Substitutions in a minibinder against a Nudix hydrolase domain-containing protein

The target was a Nudix hydrolase domain-containing protein with this sequence: MKLEEHFKLIPEVYLVLVRDKKVLLSRRFQTGYEDGNYSMIAGHADGNETMREALAREAKEEAGITIDPKKLEHLLTMHRWCGDHERIGFYFTAEQWGGEIKNTEPNKCDDLAWFPINRLPDNTILYIRKAIECYINGVRYTEFGWGEKQ

The binder began with this sequence: RIKHDLSPDEDAAFREVSAIRVAGDKTGDSAGAIAKLRRILRKAKSPAVRHKIRRYIEALRQQ

Computed backbone of the complex, before any changes:
Amino acid sequence: MKLEEHFKLIPEVYLVLVRDKKVLLSRRFQTGYEDGNYSMIAGHADGNETMREALAREAKEEAGITIDPKKLEHLLTMHRWCGDHERIGFYFTAEQWGGEIKNTEPNKCDDLAWFPINRLPDNTILYIRKAIECYINGVRYTEFGWGEKQ
Amino acid sequence: RIKHDLSPDEDAAFREVSAIRVAGDKTGDSAGAIAKLRRILRKAKSPAVRHKIRRYIEALRQQ
């Protein structure tokens, strides 16, 4: 197998959960990356799972909710230049979920809450802001961070 | 959760950069925030940190 001879990037999955014109955001805590800033329910595809299966797993782990992967609707794909590597993020939404949203990883998140989609916290991570802007405007593909490279 | 392999120094720089941007947004002093970010950029060696600074300068310029 020659898989390591191909360029690799890091796949990420994100949940854009919207209710009553608010979006669910998660403030990172003690993770070593962007701590104190708001992100979303999110994670990595770990292999041997679809992107939607990965996201359903993350939603259960982070917020205690159950989402049928087949009910996750794709909103946006974002290709990020990160300064020394590349990430590709798949953003999905769901209209329904089982269970009640609660912070089920309090050692890595210190605020899991709804915010007006048109007035996000000032400390929202920039590419998360971009993703929400794309959702509002119906943009399904974007690139983030590539201008600096040129 | 999204994972990154930032060193402790890189993580600290990320926090400083974020605080400068947040303060600039709250006060409306984008020029002051950009000046602070440029001073950090001149000394930063990490590609991740340099990239974050440039994104934040660009975002502040659009205000």
């Amino acid at each position: 197998m020659k898989l390591e001879e191909h360029f690799k990037l890091i796949p990420e999955v994100y949940l854009v959960l919207v209710r009553d014109k608010k979006v669910l955001l998660s403030r990172r805590f003690q993770t070593g990356y962007e701590d104190g800033n708001y992100s979303m329910i999110a994670g990595h595809a770990d292999g041997n799972e679809t992107m939607r299966e990965a996201l359903a797993r993350e939603a259960k782990e982070e917020a205690g909710i159950t989402i049928d992967p087949k009910k996750l609707e794709h909103l946006l794909t974002m290709h990020r230049w990160c300064g020394d590597h590349e990430r590709i993020g798949f953003y999905f939404t769901a209209e329904q979920w089982g269970g009640e949203i609660k912070n089920t990883e309090p050692n890595k998140c210190d605020d899991l809450a709804w915010f007006p989609i048109n007035r996000l916290p000032d400390n929202t991570i920039l590419y998360i802001r971009k993703a929400i802007e794309c959702y509002i405007n119906g943009v399904r593909y974007t690139e983030f961070g590539w201008g600096e490279k040129q | 959760r999204i994972k990154h392999d930032l060193s402790p120094d890189e993580d600290a720089a990320f926090r400083e950069v974020s605080a400068i941007r947040v303060a600039g947004d709250k006060t409306g002093d984008s020029a002051g925030a950009i000046a602070k970010l440029r001073r950090i950029l001149r000394k930063a060696k990490s590609p991740a940190v340099r990239h974050k600074i440039r994104r934040y300068i660009e975002a502040l310029r659009q205000q």

All structures and outcomes described here were computed from models of the binding interface, and none was measured.

The first design changed D to R at position 25, in the binder's first helix, and was predicted to bind the target far better. D25 had placed a negative charge near the target's D122. Arginine lay against that aspartate and formed a salt bridge, while the binder's R21 gained a hydrogen bond to its backbone. Turning repulsion into attraction probably outweighed the new like charge near the target's R129. This design became the template, the sequence on which further substitutions were made.

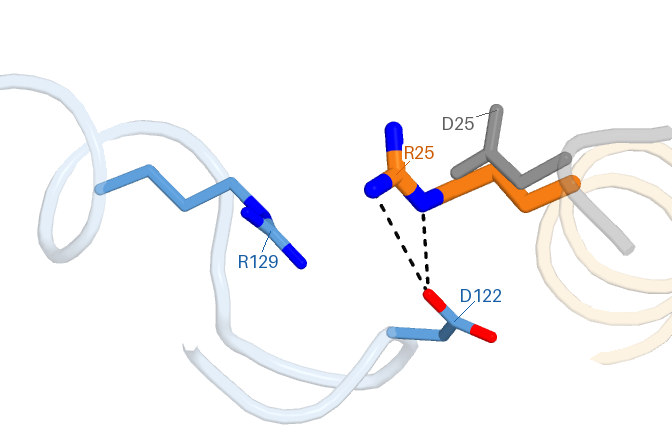
D to R at position 25, with the old side chain gray, the new one orange, and target residues D122 and R129 blue. Each close-up shows one of several predicted models, with close polar atoms joined by dashes; the text goes by what most predictions agree on, which may be fewer bonds.

With R to P at position 1, in the binder's N-terminal loop, predicted binding strength was lower than for the template. R1 had formed salt bridges with the target's E62 and E105, a hydrogen bond to S26, and backbone hydrogen bonds to A42, E58 and E62. Proline kept only the packing against the target's E62 and K108, suggesting that this acidic site needed the polar network. R1 was retained.

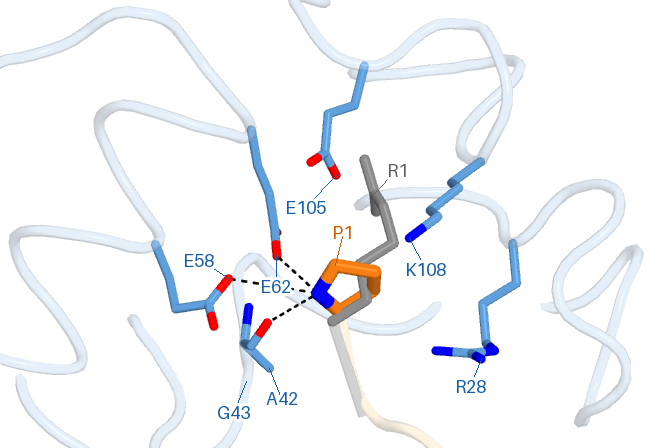
R to P at position 1, with target residues including A42, E58, E62, E105 and K108.

A design with Y to I at position 56, in the third helix, was expected to bind about as tightly as the template. Y56 had rested against the target's L126, which isoleucine only grazed. The binder's R21 meanwhile gained contact with L126 and a hydrogen bond to the target's T124 backbone, perhaps offsetting the loss. The template kept Y56.

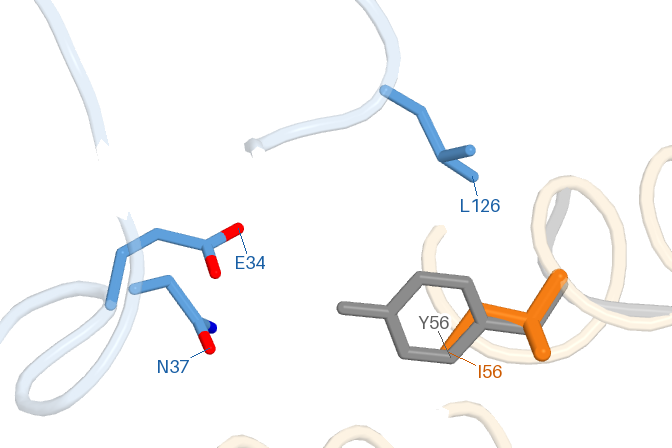
Y to I at position 56, with target residues E34, N37 and L126.

When the binder took on H to Y at position 4, the computed result was a large loss of binding. H4, in the N-terminal loop, had sat against the target's Y33 and R87 and hydrogen-bonded to the latter. The variant could not be placed reliably on the target, so no new contacts were available to explain the drop. It was set aside.

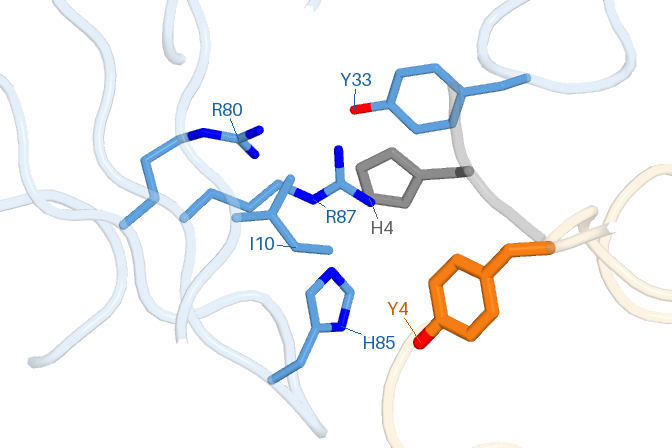
H to Y at position 4, overlaid on the template's pose, with target residues including Y33, H85 and R87.

With K to Q adopted at position 3, the target was predicted to be held about equally tightly. Both residues lay against the target's H44 and used their backbone to hydrogen-bond to H44 and R87. Such bonds do not require a particular side chain, which may be why the lysine's charge was dispensable. The template was unchanged.

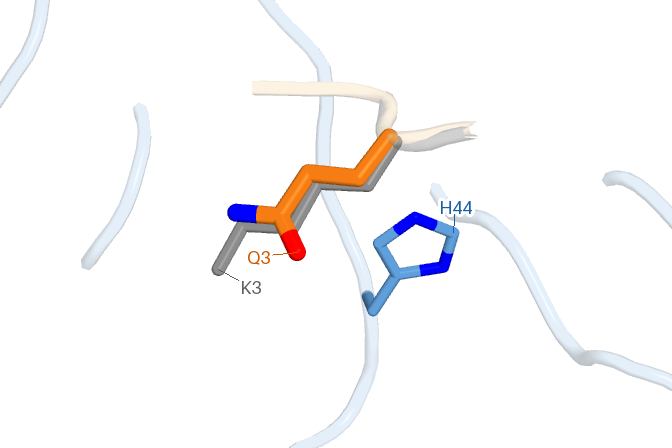
K to Q at position 3, with target residue H44.

Changing F to R at position 14, in the first helix, made the binder's predicted binding far worse. F14 had leaned on the target's Y33, and the arginine variant gave no trustworthy bound arrangement. A flexible, charged side chain was plausibly a poor replacement in this aromatic contact, though its own interactions could not be assessed. F14 stayed.

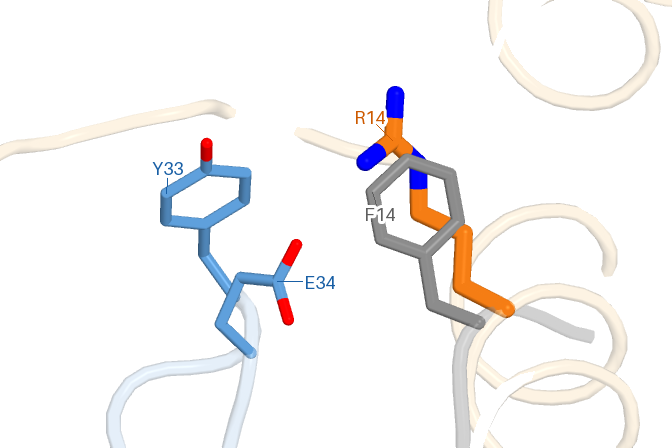
F to R at position 14, with target residues Y33 and E34.

Modelled binding strength for H to F at position 51, in the third helix, fell below the template's. H51 had nestled against the target's W81, C82, G83 and G145 and hydrogen-bonded to the W81 backbone. Phenylalanine kept those neighbors and also reached the target's E148, but its ring could not supply the hydrogen bond. The added packing apparently did not compensate, and the substitution was dropped.

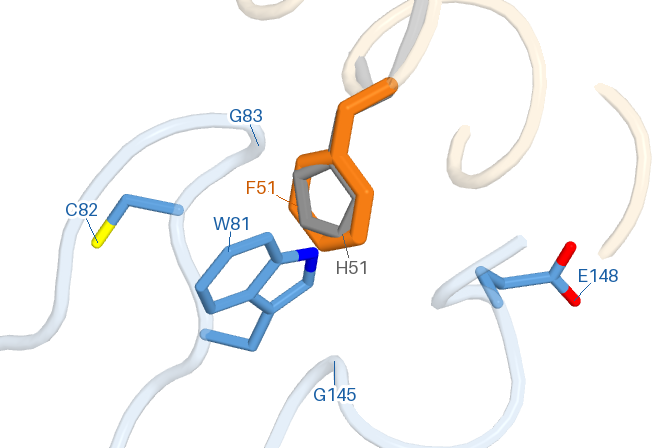
H to F at position 51, with target residues W81, C82, G83, G145 and E148.

The design with R to L at position 55, also in the third helix, was expected to bind far more tightly than the template. R55 had contacted the target's F144 and formed a salt bridge with E148. Leucine gave up the bridge but still touched both residues, and its nonpolar side chain probably suited the F144 ring better. Nearby, the binder's R54 gained contact with the target's Q150, and the binder's E58 with the target's E148. This design, carrying R25 and L55, became the template.

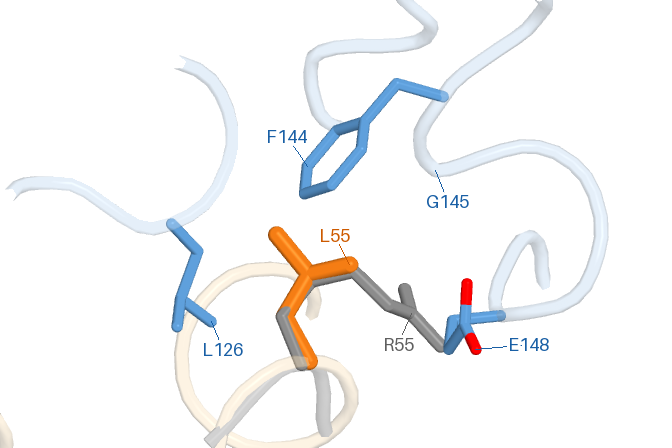
R to L at position 55, with target residues L126, F144, G145 and E148.

Giving the binder I to V at position 2 resulted in essentially no change in computed binding. I2, in the N-terminal loop, had fitted among the target's E12, Y14, A42, G43 and H44. The shorter valine lost A42 but kept the rest, along with a backbone hydrogen bond to the target's R28, and the binder's H4 gained a hydrogen bond to the target's Y33. Either branched side chain seemed adequate, and I2 remained.

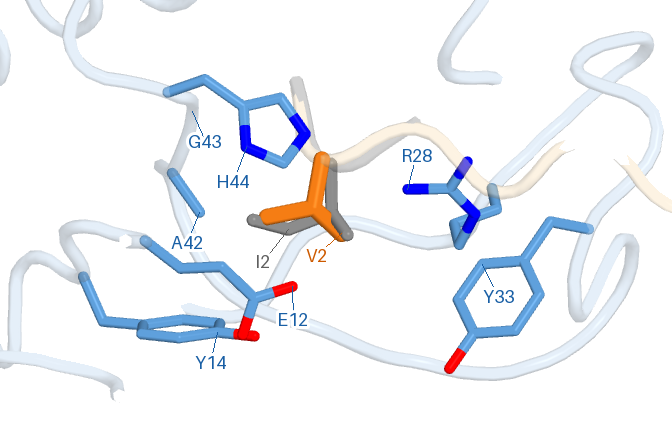
I to V at position 2, with target residues including E12, Y14, A42, G43 and H44.

Once I to Y was introduced at position 2, the target was predicted to be held more weakly. Tyrosine kept much of the isoleucine's packing and added hydrogen bonds to the target's Y14 and Y127. However, the binder's neighboring K3 lost its packing against the target's H44 and its backbone bond to R87. The bulky ring may have displaced the loop, costing more than its own bonds gained. It was not carried forward.

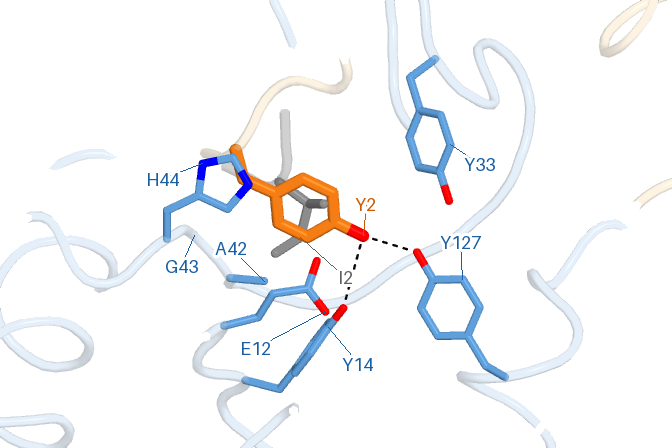
I to Y at position 2, with target residues including Y14, Y33, H44 and Y127.

Changing R to K at position 21, in the first helix, left predicted binding much the same. R21 had hydrogen-bonded to the target's D122 backbone while lying near the like-charged R129. Lysine merely brushed the target's D122 and L126, and the binder's R25 lost its salt bridge. Less repulsion, both here and between the binder's E58 and the target's E148, may have balanced these losses. The template did not change.

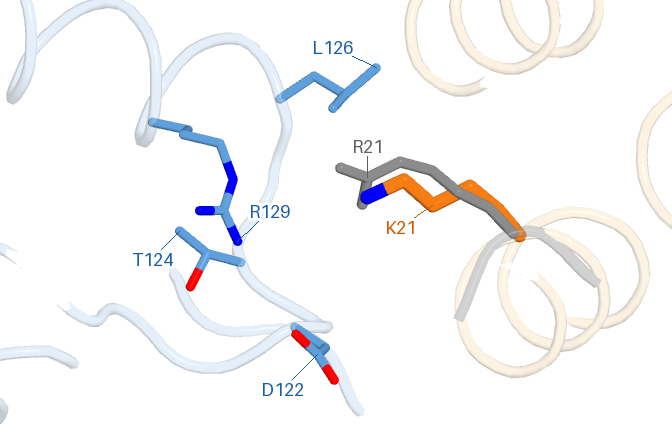
R to K at position 21, with target residues D122, T124, L126 and R129.

For R to L at position 54, in the third helix, computed binding strength seemed level with the template's. Leucine lay against the target's E148 and Q150, as arginine had. R54 formed no salt bridge in this template, so its charge was probably contributing little. The substitution was not kept.

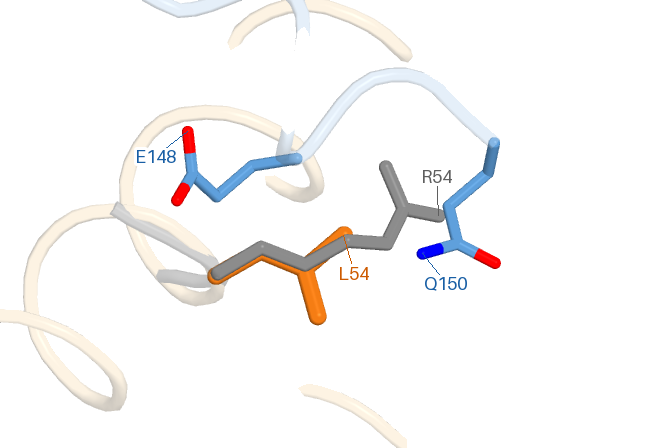
R to L at position 54, with target residues E148 and Q150.

The substitution H to Y at position 4, repeated on the template that now carried L55, was expected to bind the target about as tightly. Tyrosine preserved the packing with the target's Y33 and R87, added H85, and exchanged the hydrogen bond to R87 for one to the C82 backbone. These contacts did not explain why the same substitution had fared so badly before, leaving tolerance for tyrosine uncertain. H4 stayed.

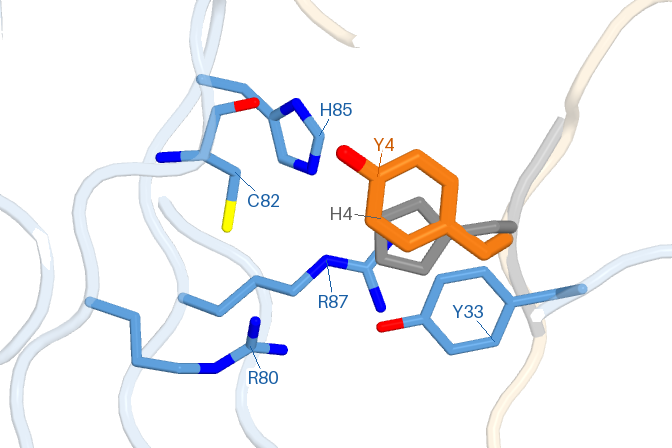
H to Y at position 4, with target residues Y33, R80, C82, H85 and R87.

When the binder took on H to N at position 51, the predicted result was a loss of binding. Asparagine preserved the hydrogen bond to the target's W81 backbone and still touched C82 and G83, but lost the packing against W81, G145 and E148. Together with the phenylalanine design, this suggested that the site favored both a ring and a hydrogen bond. Histidine offered both and was retained.

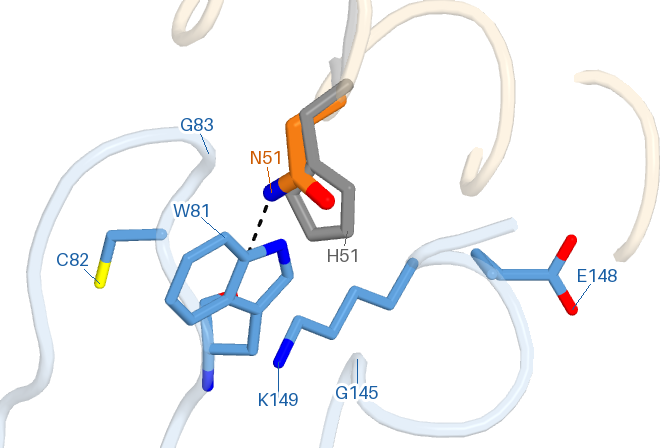
H to N at position 51, with target residues including W81, C82, G83, G145 and E148.

With R to A adopted at position 54, the modelled hold on the target was about equally tight. Alanine still touched the target's E148 but no longer reached Q150. As with leucine, this implied that little depended on the arginine side chain. The template stood.

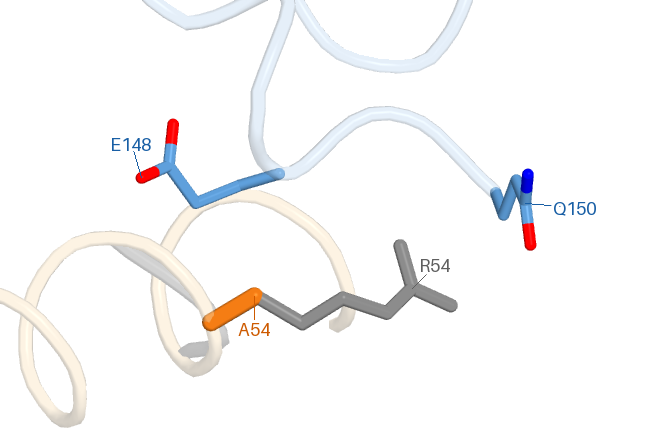
R to A at position 54, with target residues E148 and Q150.

Changing L to S at position 6, in the N-terminal loop, made no clear difference to predicted binding. L6 had touched the target's Y33, whereas serine found no consistent partner. Contacts shifted elsewhere: the binder's H4 and D11 lost packing with the target's R87 and G32, respectively, while the binder's I2 picked up Y33 and its R21 bonded to the target's T124 backbone. The changes may have cancelled out, and L6 remained.

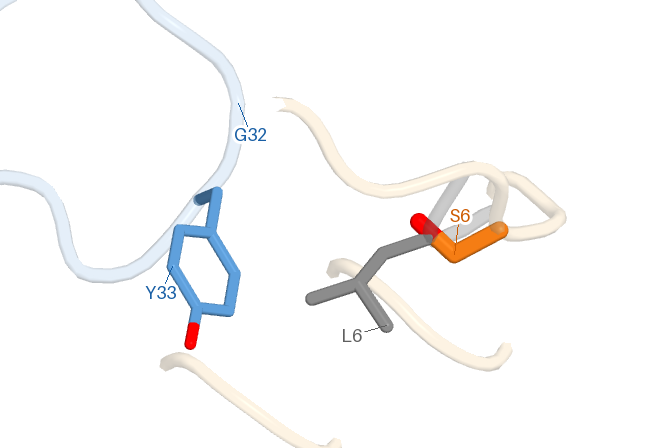
L to S at position 6, with target residues G32 and Y33.

Predicted binding strength for R to Y at position 21 was higher than for the template. Tyrosine gave up the arginine's hydrogen bond to the target's D122 backbone, but settled against L126 and removed a positive charge near R129. The binder's R25 also gained packing with the target's D122. Since lysine had only skimmed L126 and brought no gain, fuller coverage by an uncharged ring was a likely cause. This design became the template.

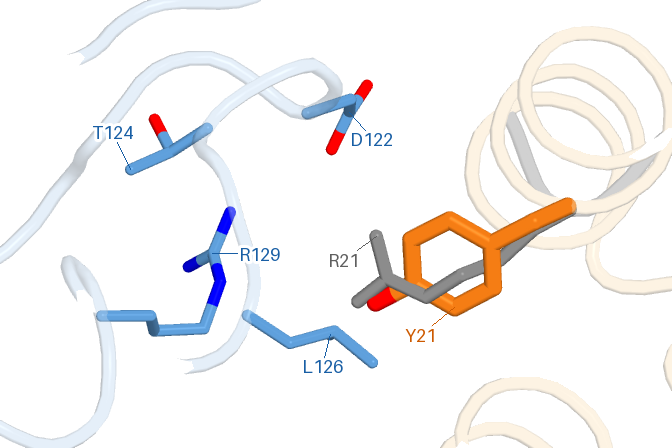
R to Y at position 21, with target residues D122, T124, L126 and R129.

A design with L to M at position 6 was expected to bind about as tightly as the template. Methionine met the target's Y33 just as leucine had. Taken with the serine result, this suggested a permissive position, and L6 was kept.

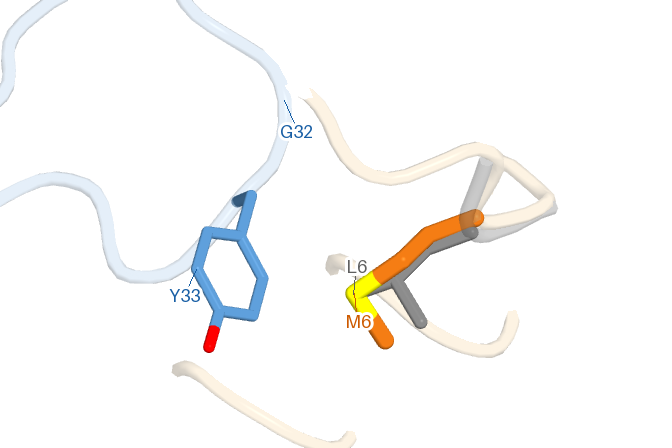
L to M at position 6, with target residues G32 and Y33.

Giving the binder K to H at position 3 resulted in no appreciable change in computed binding. Histidine reproduced the lysine's contact with the target's H44 and its backbone hydrogen bonds to H44 and R87. As with glutamine, the main chain appeared to matter more than the side chain, and K3 stayed.

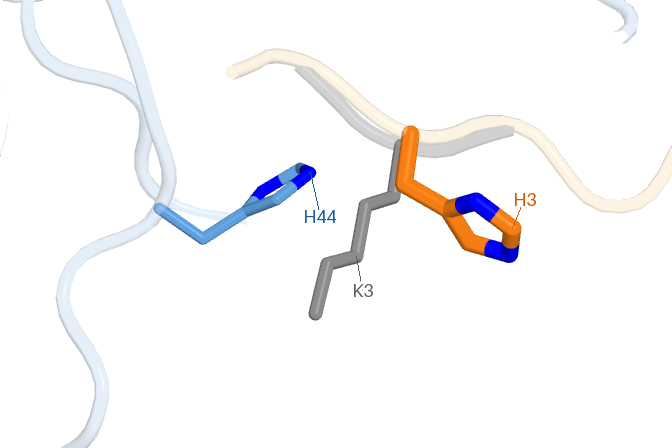
K to H at position 3, with target residue H44.

The best design overall combined R to Y at position 21, D to R at position 25 and R to L at position 55. It had a confidently modelled interface and was predicted to bind far better than the start.

Its sequence was: RIKHDLSPDEDAAFREVSAIYVAGRKTGDSAGAIAKLRRILRKAKSPAVRHKIRLYIEALRQQ

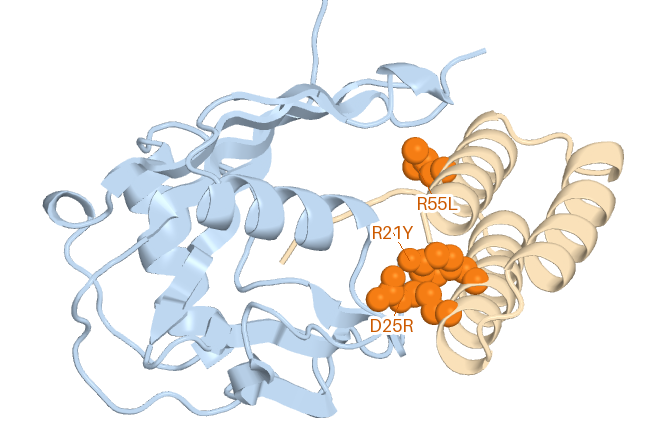
The final complex, with the target pale blue, the binder pale orange, and side chains that differ from the start as orange spheres.

In the binder's N-terminal loop, the predictions favored arginine at position 1, paired with the target's E62 and E105, and a compact, branched nonpolar residue at position 2. Proline at the former and tyrosine at the latter were best avoided. Position 3 appeared to work through its backbone, position 6 accepted each replacement tried, and histidine was the safer choice at position 4, where tyrosine gave conflicting results.

Along the binder's helices, the predictions favored phenylalanine at position 14 against the target's Y33, tyrosine at position 21 against its L126, and leucine at position 55 against its F144. Arginine did worse at each of these. Positive charge was instead favored at position 25, where an acidic residue would face the target's D122. Position 51 called for histidine, since neither a ring alone nor a hydrogen bond alone matched it beside the target's W81, while positions 54 and 56 tolerated the smaller nonpolar residues tried there.